# Editing a minibinder against a COQ10 START domain protein

The target is a coenzyme Q-binding protein COQ10 START domain-containing protein from a Vulcanimicrobiota bacterium, possibly just one domain of it.

Target sequence: MTEIEIRRQVACPYTRAKELLRDRLQPLADAGASLPQRLSLTFHDRELGKEVEMQFAVARDPMHFDEPWAISWQPEVGGLYPSFHGSLSIRASDTYESARLELHGSYEPPLGAIGKAFDNVLGKHIAEATGARFLDEIASTIEARHLAEEAVKSAGR

Starting binder, 63 residues: SKEKVDKENEKQKKEFFEWFDRNFEAIKKNPKFAYTPEQAKAELNDLFEIYYPILLAELEAAQ

Backbone model:
Amino acid sequence: MTEIEIRRQVACPYTRAKELLRDRLQPLADAGASLPQRLSLTFHDRELGKEVEMQFAVARDPMHFDEPWAISWQPEVGGLYPSFHGSLSIRASDTYESARLELHGSYEPPLGAIGKAFDNVLGKHIAEATGARFLDEIASTIEARHLAEEAVKSAGR
Amino acid sequence: SKEKVDKENEKQKKEFFEWFDRNFEAIKKNPKFAYTPEQAKAELNDLFEIYYPILLAELEAAQ
Repeated sequence: MTEIEIRRQVACPYTRAKELLRDRLQPLADAGASLPQRLSLTFHDRELGKEVEMQFAVARDPMHFDEPWAISWQPEVGGLYPSFHGSLSIRASDTYESARLELHGSYEPPLGAIGKAFDNVLGKHIAEATGARFLDEIASTIEARHLAEEAVKSAGR
Repeated sequence: SKEKVDKENEKQKKEFFEWFDRNFEAIKKNPKFAYTPEQAKAELNDLFEIYYPILLAELEAAQ
């Protein structure tokens, strides 16, 4: 298993971002079911892309009753894509006017010890792309909700 | 330098597929492995093509 850490800034004040993260993740954790996510693997603006189905699971970390969240994913079709187990935290930026999602954990090389050469080149990049996509989806949802809330404040009383 | 990286990428891809053929019996004992050899090779070829620019960039930066 190889450790990775992936970070994503969130353009939302920390306290509100933390609440919105909980609002998004708690129902998934309560349901206890895997959430399918479609991952589009591409690099820059190349025409060639690859669609991969991943099954995500969210849980409360049994050692903690608040942050971090327990995060895992498994490929829908096993054997060639990494799986992951780890935790998701949200941190305040220096100003508290924004936040940062941090996903830290370990991925399983797709071909195990036998496939270590493949893992050194492709497995890590795929695992990082999977985690980055997951964080980007979460952060974008929080940012969109925050922008909508700010627009209501500006338009109304 | 690009030509050297292209040749190295093709060499690594060829070596990986030869390794894969030699080890397929052990790989398919993994109960999570759900591909035929042909499906797996097609998938891996697509992944090498998608990620080739990352490999090129990393090799050029590696010193």

The site spans a helical stretch of the target from I114 to A129, the strand residue L41, and loops around L48 and K50, E76 to Y81, and L111 to A113. Every structure and binding effect here is inferred by computation, not observed.

Each step edits the binder and is compared with the working design, the best so far. At first this is the starting binder, which the model cannot place reliably on the target.

## Step 1: F33Y+L44A+L47V+E58M

F33Y adds a hydroxyl in the binder's loop, while L44A, L47V and E58M alter its second helix. The original residues have no dependable contacts.

The variant ranks lower and its placement stays uncertain. Trimming both leucines removes hydrophobic surface, which may contribute.

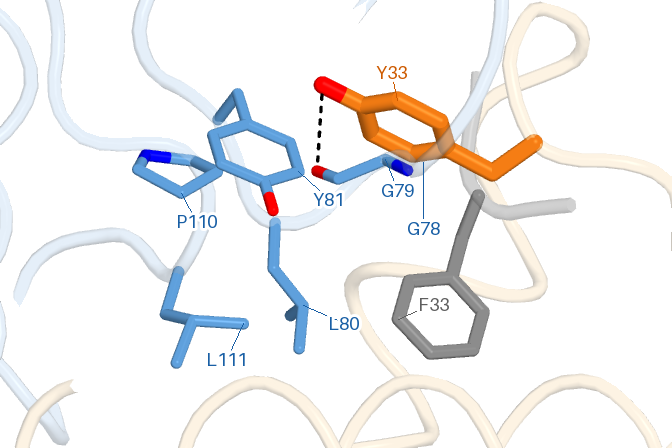
F33Y near target L80, Y81 and L111, with the old side chain gray, the new one orange and target residues blue. Only one of the repeated predictions is pictured each time, with dashes for its possible hydrogen bonds; the text goes by what most predictions agree on, which may be fewer bonds.

## Step 2: F16Q+K32E+E43Q+E58F

F16Q makes a first-helix position polar, K32E reverses a loop charge, and E43Q+E58F removes acids from the second helix. Their original partners are unknown.

This set ranks lower. With still no trustworthy pose, contacts cannot explain why.

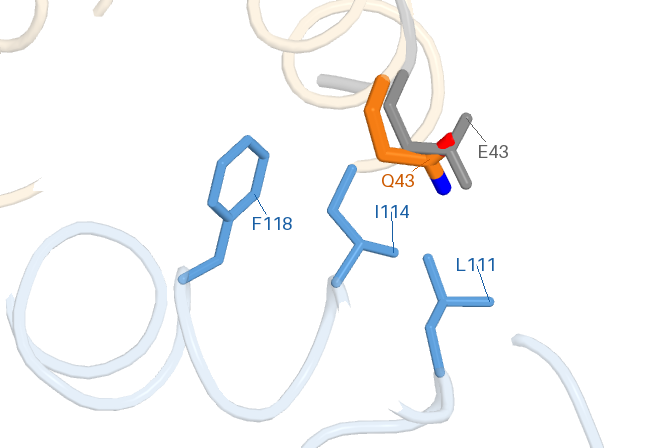
E43Q near target L111, I114 and F118, with the old binder laid onto the new pose.

## Step 3: A40R+D46K+F48L+E49Q

These edits make the still unplaced second helix more positive and swap the ring of binder F48 for leucine.

The result ranks lower, again without a settled position. Either the charge shift or the lost ring could matter.

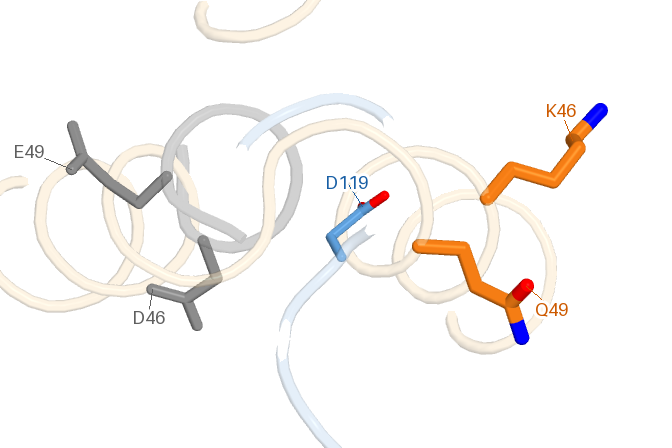
D46K and E49Q near target D119, with the old binder laid onto the new pose.

## Step 4: A26N+N30T

A26N puts an amide late in the first helix, and N30T puts a branched side chain in the following loop. Neither original residue has an established partner.

The variant ranks about level with the working design. It gains no reliable pose and is set aside.

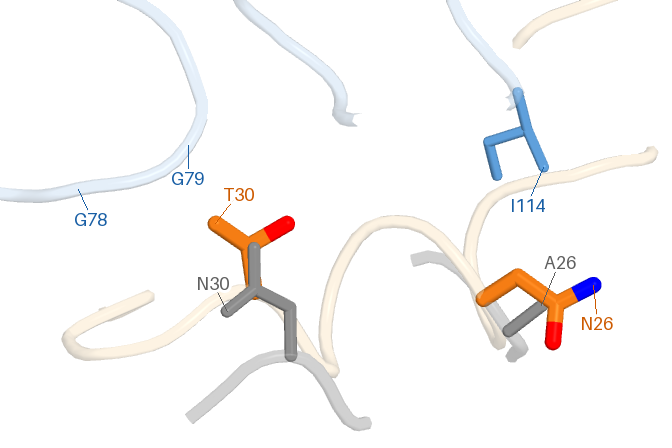
N30T and A26N near target G78, G79 and I114.

## Step 5: F33I+Y35A+A40M+L47F

F33I+Y35A strips aromatic rings from the loop, while A40M+L47F adds bulk to the second helix. No earlier contacts can be assigned.

Redistributing bulk this way ranks lower. The docking remains too uncertain to single out a cause.

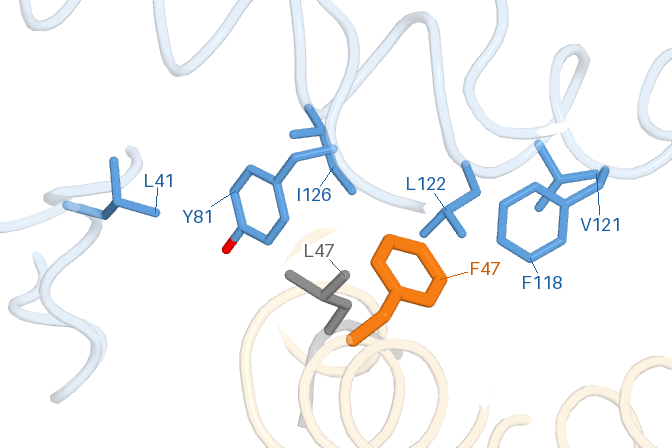
L47F near target L41, Y81, F118, L122 and I126.

## Step 6: I27Q+E43Y+L44I+I50L

I27Q makes the first helix more polar. In the second, E43Y trades an acid for a ring and L44I+I50L exchanges isomers, all without known partners.

The design ranks lower and remains unplaced, so the starting binder continues as the working design.

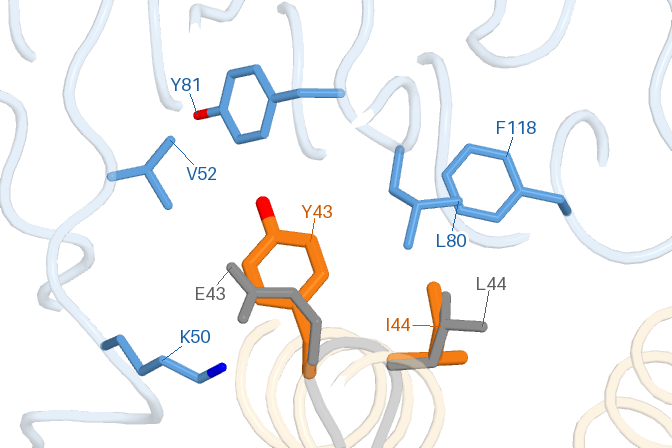
E43Y and L44I near target K50, L80, Y81 and F118.

## Step 7: Y51N+P53L

Y51N replaces a large ring in the second helix with a small amide, and P53L removes a nearby proline. Neither old residue has defined contacts.

The ranking is essentially unchanged, and the pair is dropped. Leucine generally suits a helix better than proline, but no convincing pose emerges.

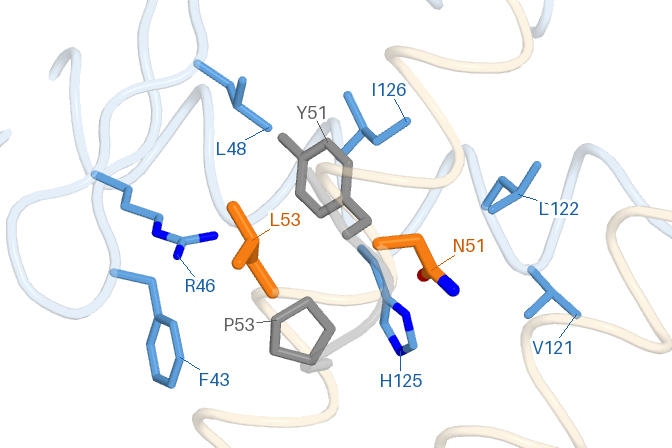
Y51N and P53L near target F43, L48, L122, H125 and I126.

## Step 8: A26N+N30T+Y51V+P53L

A26N+N30T and P53L return, now with Y51V, a compact hydrophobic replacement in the second helix. The original residues still lack reliable contacts.

This combination ranks higher and becomes the working design, with a pose clear enough to read. Binder V51 nestles against target L122, H125 and I126, and binder L53 lies on target F43 and L48. Binder T30 meets target G79, while binder N26 just grazes target I114.

Valine plausibly fits this largely nonpolar patch better than bulky tyrosine or polar asparagine. The other edits left the ranking level in steps 4 and 7, which points toward Y51V, but it is never tested alone and may need them.

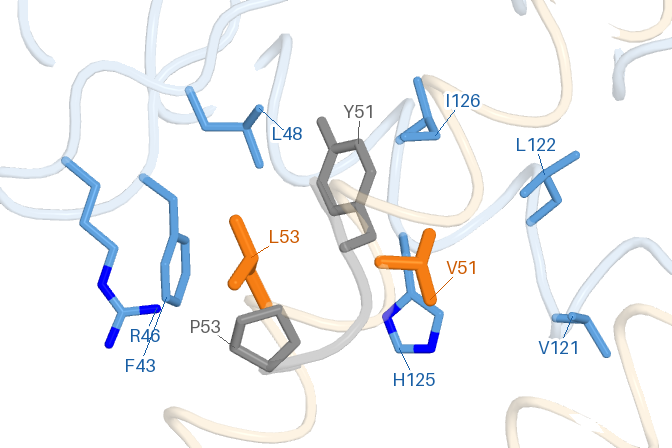
Y51V and P53L near target F43, L48, L122, H125 and I126.

## Step 9: F16L+K32Y+E49S+I54M

Binder F16 rests on target L111 and F118, and binder K32 forms a backbone hydrogen bond with target G78. In the second helix, E49 brushes target L48 and I54 covers target F43.

Replacing them ranks lower, and the pose becomes unreliable. Leucine may cover less of the target than F16's ring, though the other edits could equally be responsible.

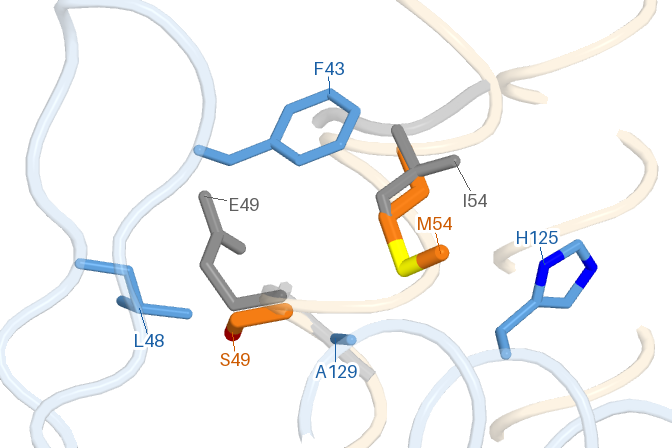
I54M and E49S near target F43, L48, H125 and A129.

## Step 10: W19I+F33T+L47W+I54V

Binder W19 spreads across target L111, I114, G115 and F118, and binder F33 touches target L80. Binder L47 sits among target Y81, L122 and I126, with binder I54 on target F43.

The variant ranks lower and loses its clear placement. Tryptophan may crowd the space L47 fills, while the smaller replacements probably leave gaps.

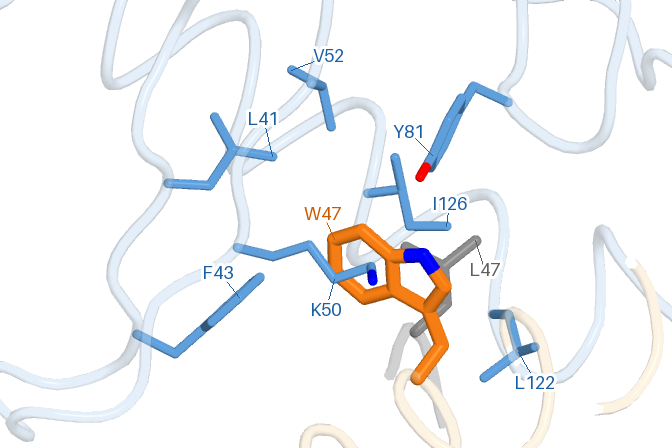
L47W near target L41, Y81, L122 and I126.

## Step 11: E15D+D46F+F48L+V51K

Binder E15 skims target F118, and binder D46 forms a salt bridge with target K50. Binder F48 leans on target V121 and L122, beside V51 on target L122, H125 and I126.

These edits rank lower, and the binder shifts. Its F46 lies along target L48, G49 and K50 without the salt bridge, while its D15 and L48 hold no lasting contact. Binder K51 pairs with target D119, and the first helix's contacts rearrange. The new charge pair apparently cannot make up for what is lost.

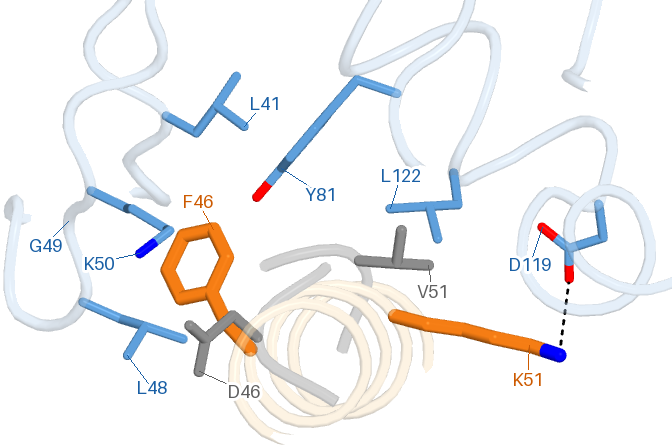
V51K and D46F near target L48, K50, D119 and L122.

## Step 12: A40M+L53Y

Both edits enlarge second-helix residues. Binder A40 only just reaches target L80, while binder L53 sits against target F43 and L48.

The pair ranks lower, with no dependable pose. One or both positions may lack room for a larger side chain.

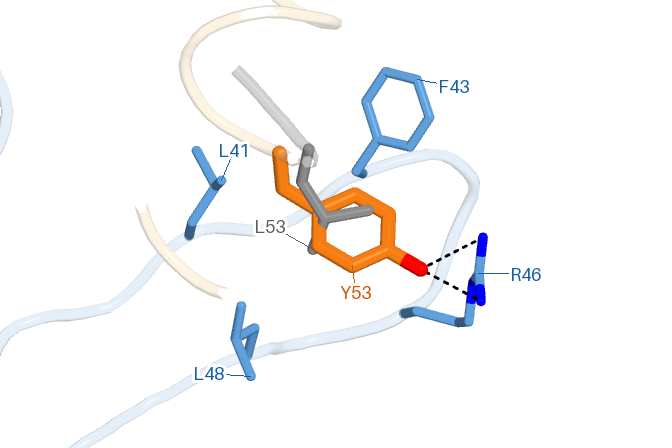
L53Y near target L41, F43, R46 and L48.

## Step 13: N23W+F33Y+Y35I+I50L

Binder N23, in the first helix, has no persistent partner. In the loop, F33 meets target L80 and Y35 meets target V77 and L80. Binder I50 fits against target L41, K50 and I126.

This variant ranks far lower and cannot be placed with confidence. Reshaping the loop's rings may disturb its packing, and leucine branches differently from isoleucine, but the effects cannot be separated.

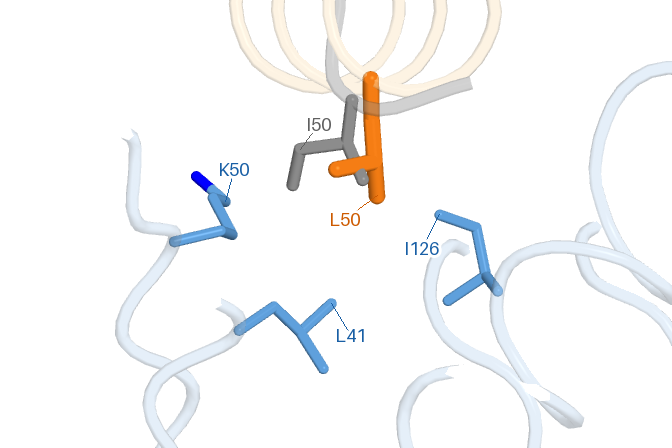
I50L near target L41, K50 and I126, with the variant laid onto the earlier design's pose.

## Step 14: E15R+Y35F+L47F+I50T

Binder E15 lightly touches target F118, and binder Y35 lies on target V77 and L80. Binder L47 and I50 flank target I126, also reaching target Y81 and L41 respectively.

The edited design ranks much lower, and its pose is unresolved. A rigid ring at binder position 47 and a polar threonine at 50 may both suit this hydrophobic surface poorly.

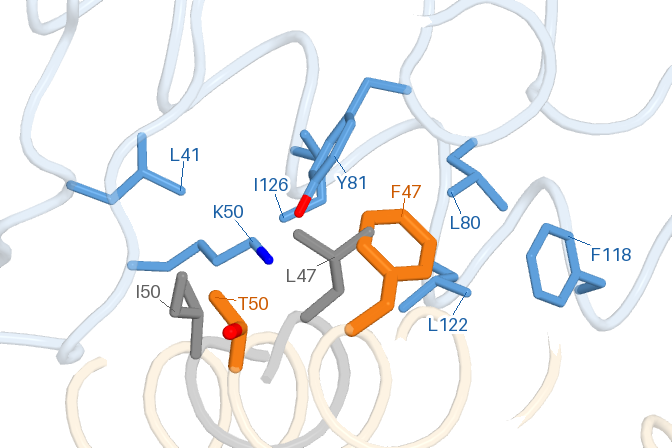
L47F and I50T near target L41, Y81, L122 and I126.

## Step 15: N26L+A40V+L47I+F48L

Binder N26 and A40 make glancing contact with target I114 and L80 respectively. Binder L47 and F48 share target L122, with F48 also covering target V121.

The result ranks far lower, with the docking in doubt. Every replacement is hydrophobic, which suggests that shape matters as well as oiliness.

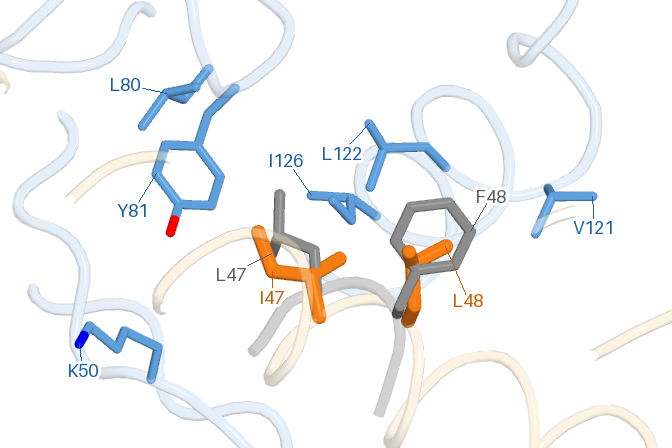
L47I and F48L near target Y81, V121, L122 and I126.

## Step 16: I27P+L55P

Each helix receives a proline. Binder I27 rests against target L111, and binder L55 is at the fringe of target H125.

This ranks much lower and leaves no credible pose. Proline cannot donate a backbone hydrogen bond, so distorted helices are a likely cause.

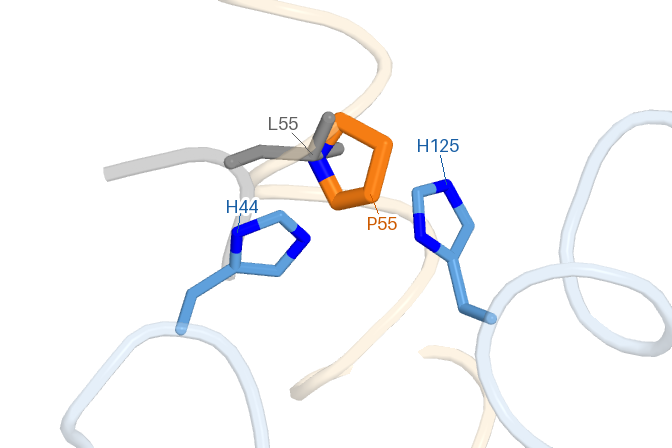
L55P near target H44 and H125.

## Step 17: E15M+F48H

E15M removes an acid that grazes target F118. F48H puts a smaller, more polar ring where phenylalanine covers target V121 and L122.

The variant ranks lower, its placement uncertain. Histidine is probably a poorer partner for those nonpolar side chains, though E15M may contribute.

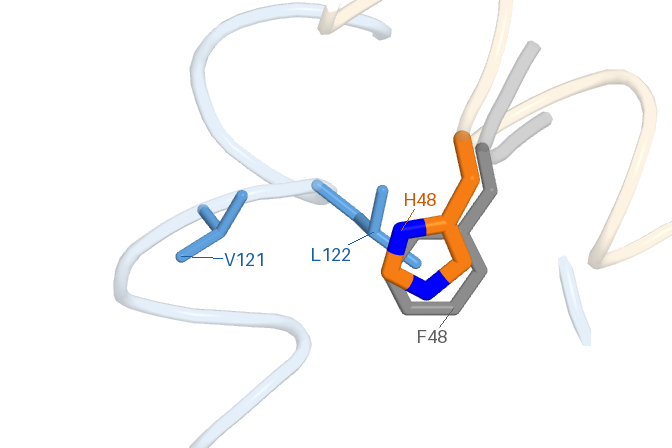
F48H near target V121 and L122.

## Step 18: E8R+A34K

Both edits add positive charge. Binder E8, early in the first helix, has no regular partner, and binder A34, in the loop, scarcely reaches target V77.

The pair ranks far higher and becomes the working design. Binder K34 forms a salt bridge with target E76, while binder R8 makes no stable contact. Binder F16 moves from target L111 and F118 onto I114, A117 and V121, and binder W19 leaves target L111.

The salt bridge plausibly anchors the loop at the edge of the site. E8R could still help indirectly, so the gain belongs to the pair.

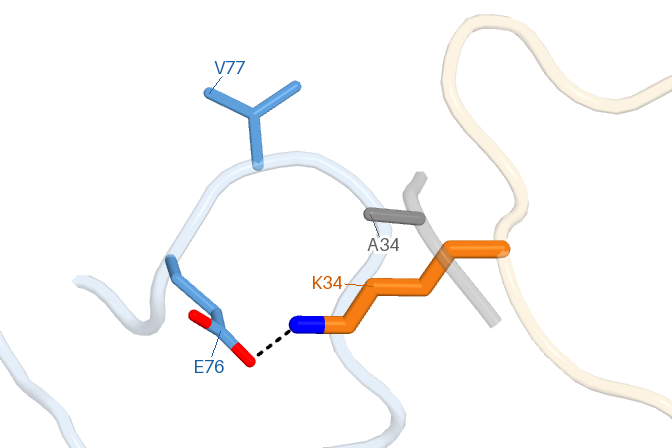
A34K near target E76 and V77.

## Step 19: K32S+E43K

K32S shortens a loop residue that lies against target V77. E43K reverses the charge of a second-helix residue that forms a salt bridge with target K50.

This design ranks far lower and loses its defined pose. Lysine facing lysine would turn attraction into repulsion, and serine may give up the loop contact too.

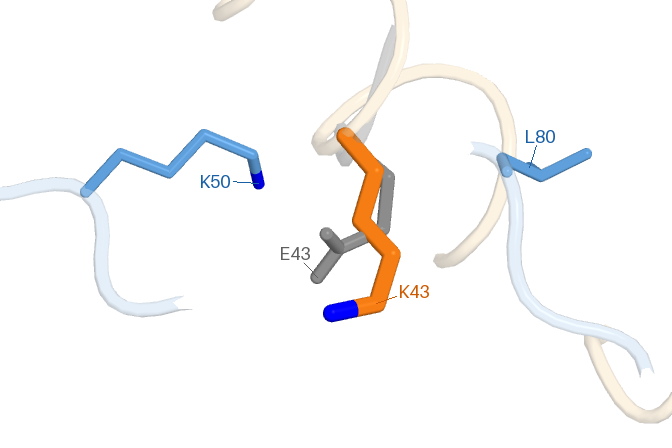
E43K near target K50 and L80, with the variant laid onto the earlier design's pose.

## The final design

The best design overall comes from step 18 and carries E8R+A26N+N30T+A34K+Y51V+P53L. It ranks far higher than the start, with a confidently predicted interface.

Final sequence: SKEKVDKRNEKQKKEFFEWFDRNFENIKKTPKFKYTPEQAKAELNDLFEIVYLILLAELEAAQ

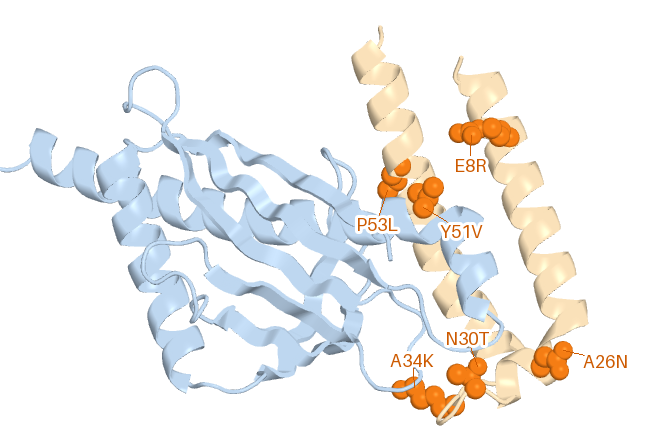
The whole final complex, with the target pale blue, the binder pale orange and side chains that differ from the start as orange spheres.

## What this target wants

The predictions favor a closely fitted hydrophobic center on the binder's second helix. Binder L44 meets target L80, I114 and F118, and binder L47 reaches target Y81, F118, L122 and I126. Binder F48 covers target V121 and L122, I50 meets target L41, L48 and I126, and V51 sits on target H125 and I126. The preferred pattern is leucine at 44 and 47, a nonpolar ring at 48, and branched aliphatic side chains at 50 and 51.

On the first helix, the model favors aromatic F16, W19 and F20 plus aliphatic I27, gathered around target I114. The binder's loop adds T30 against target L111 and G112, K32 against target V77, and Y35 against target L80.

At the rim, the predictions favor complementary charges: binder K34 for target E76, and acidic binder E43 and D46 for target K50.

They disfavor new prolines in the helices, positive charge facing target K50, and polar or reshaped side chains in the center. Every variant that alters binder L47, F48 or I50 ranks lower, even with conservative swaps. Because edits always come in groups, these preferences are inferences from the overall pattern.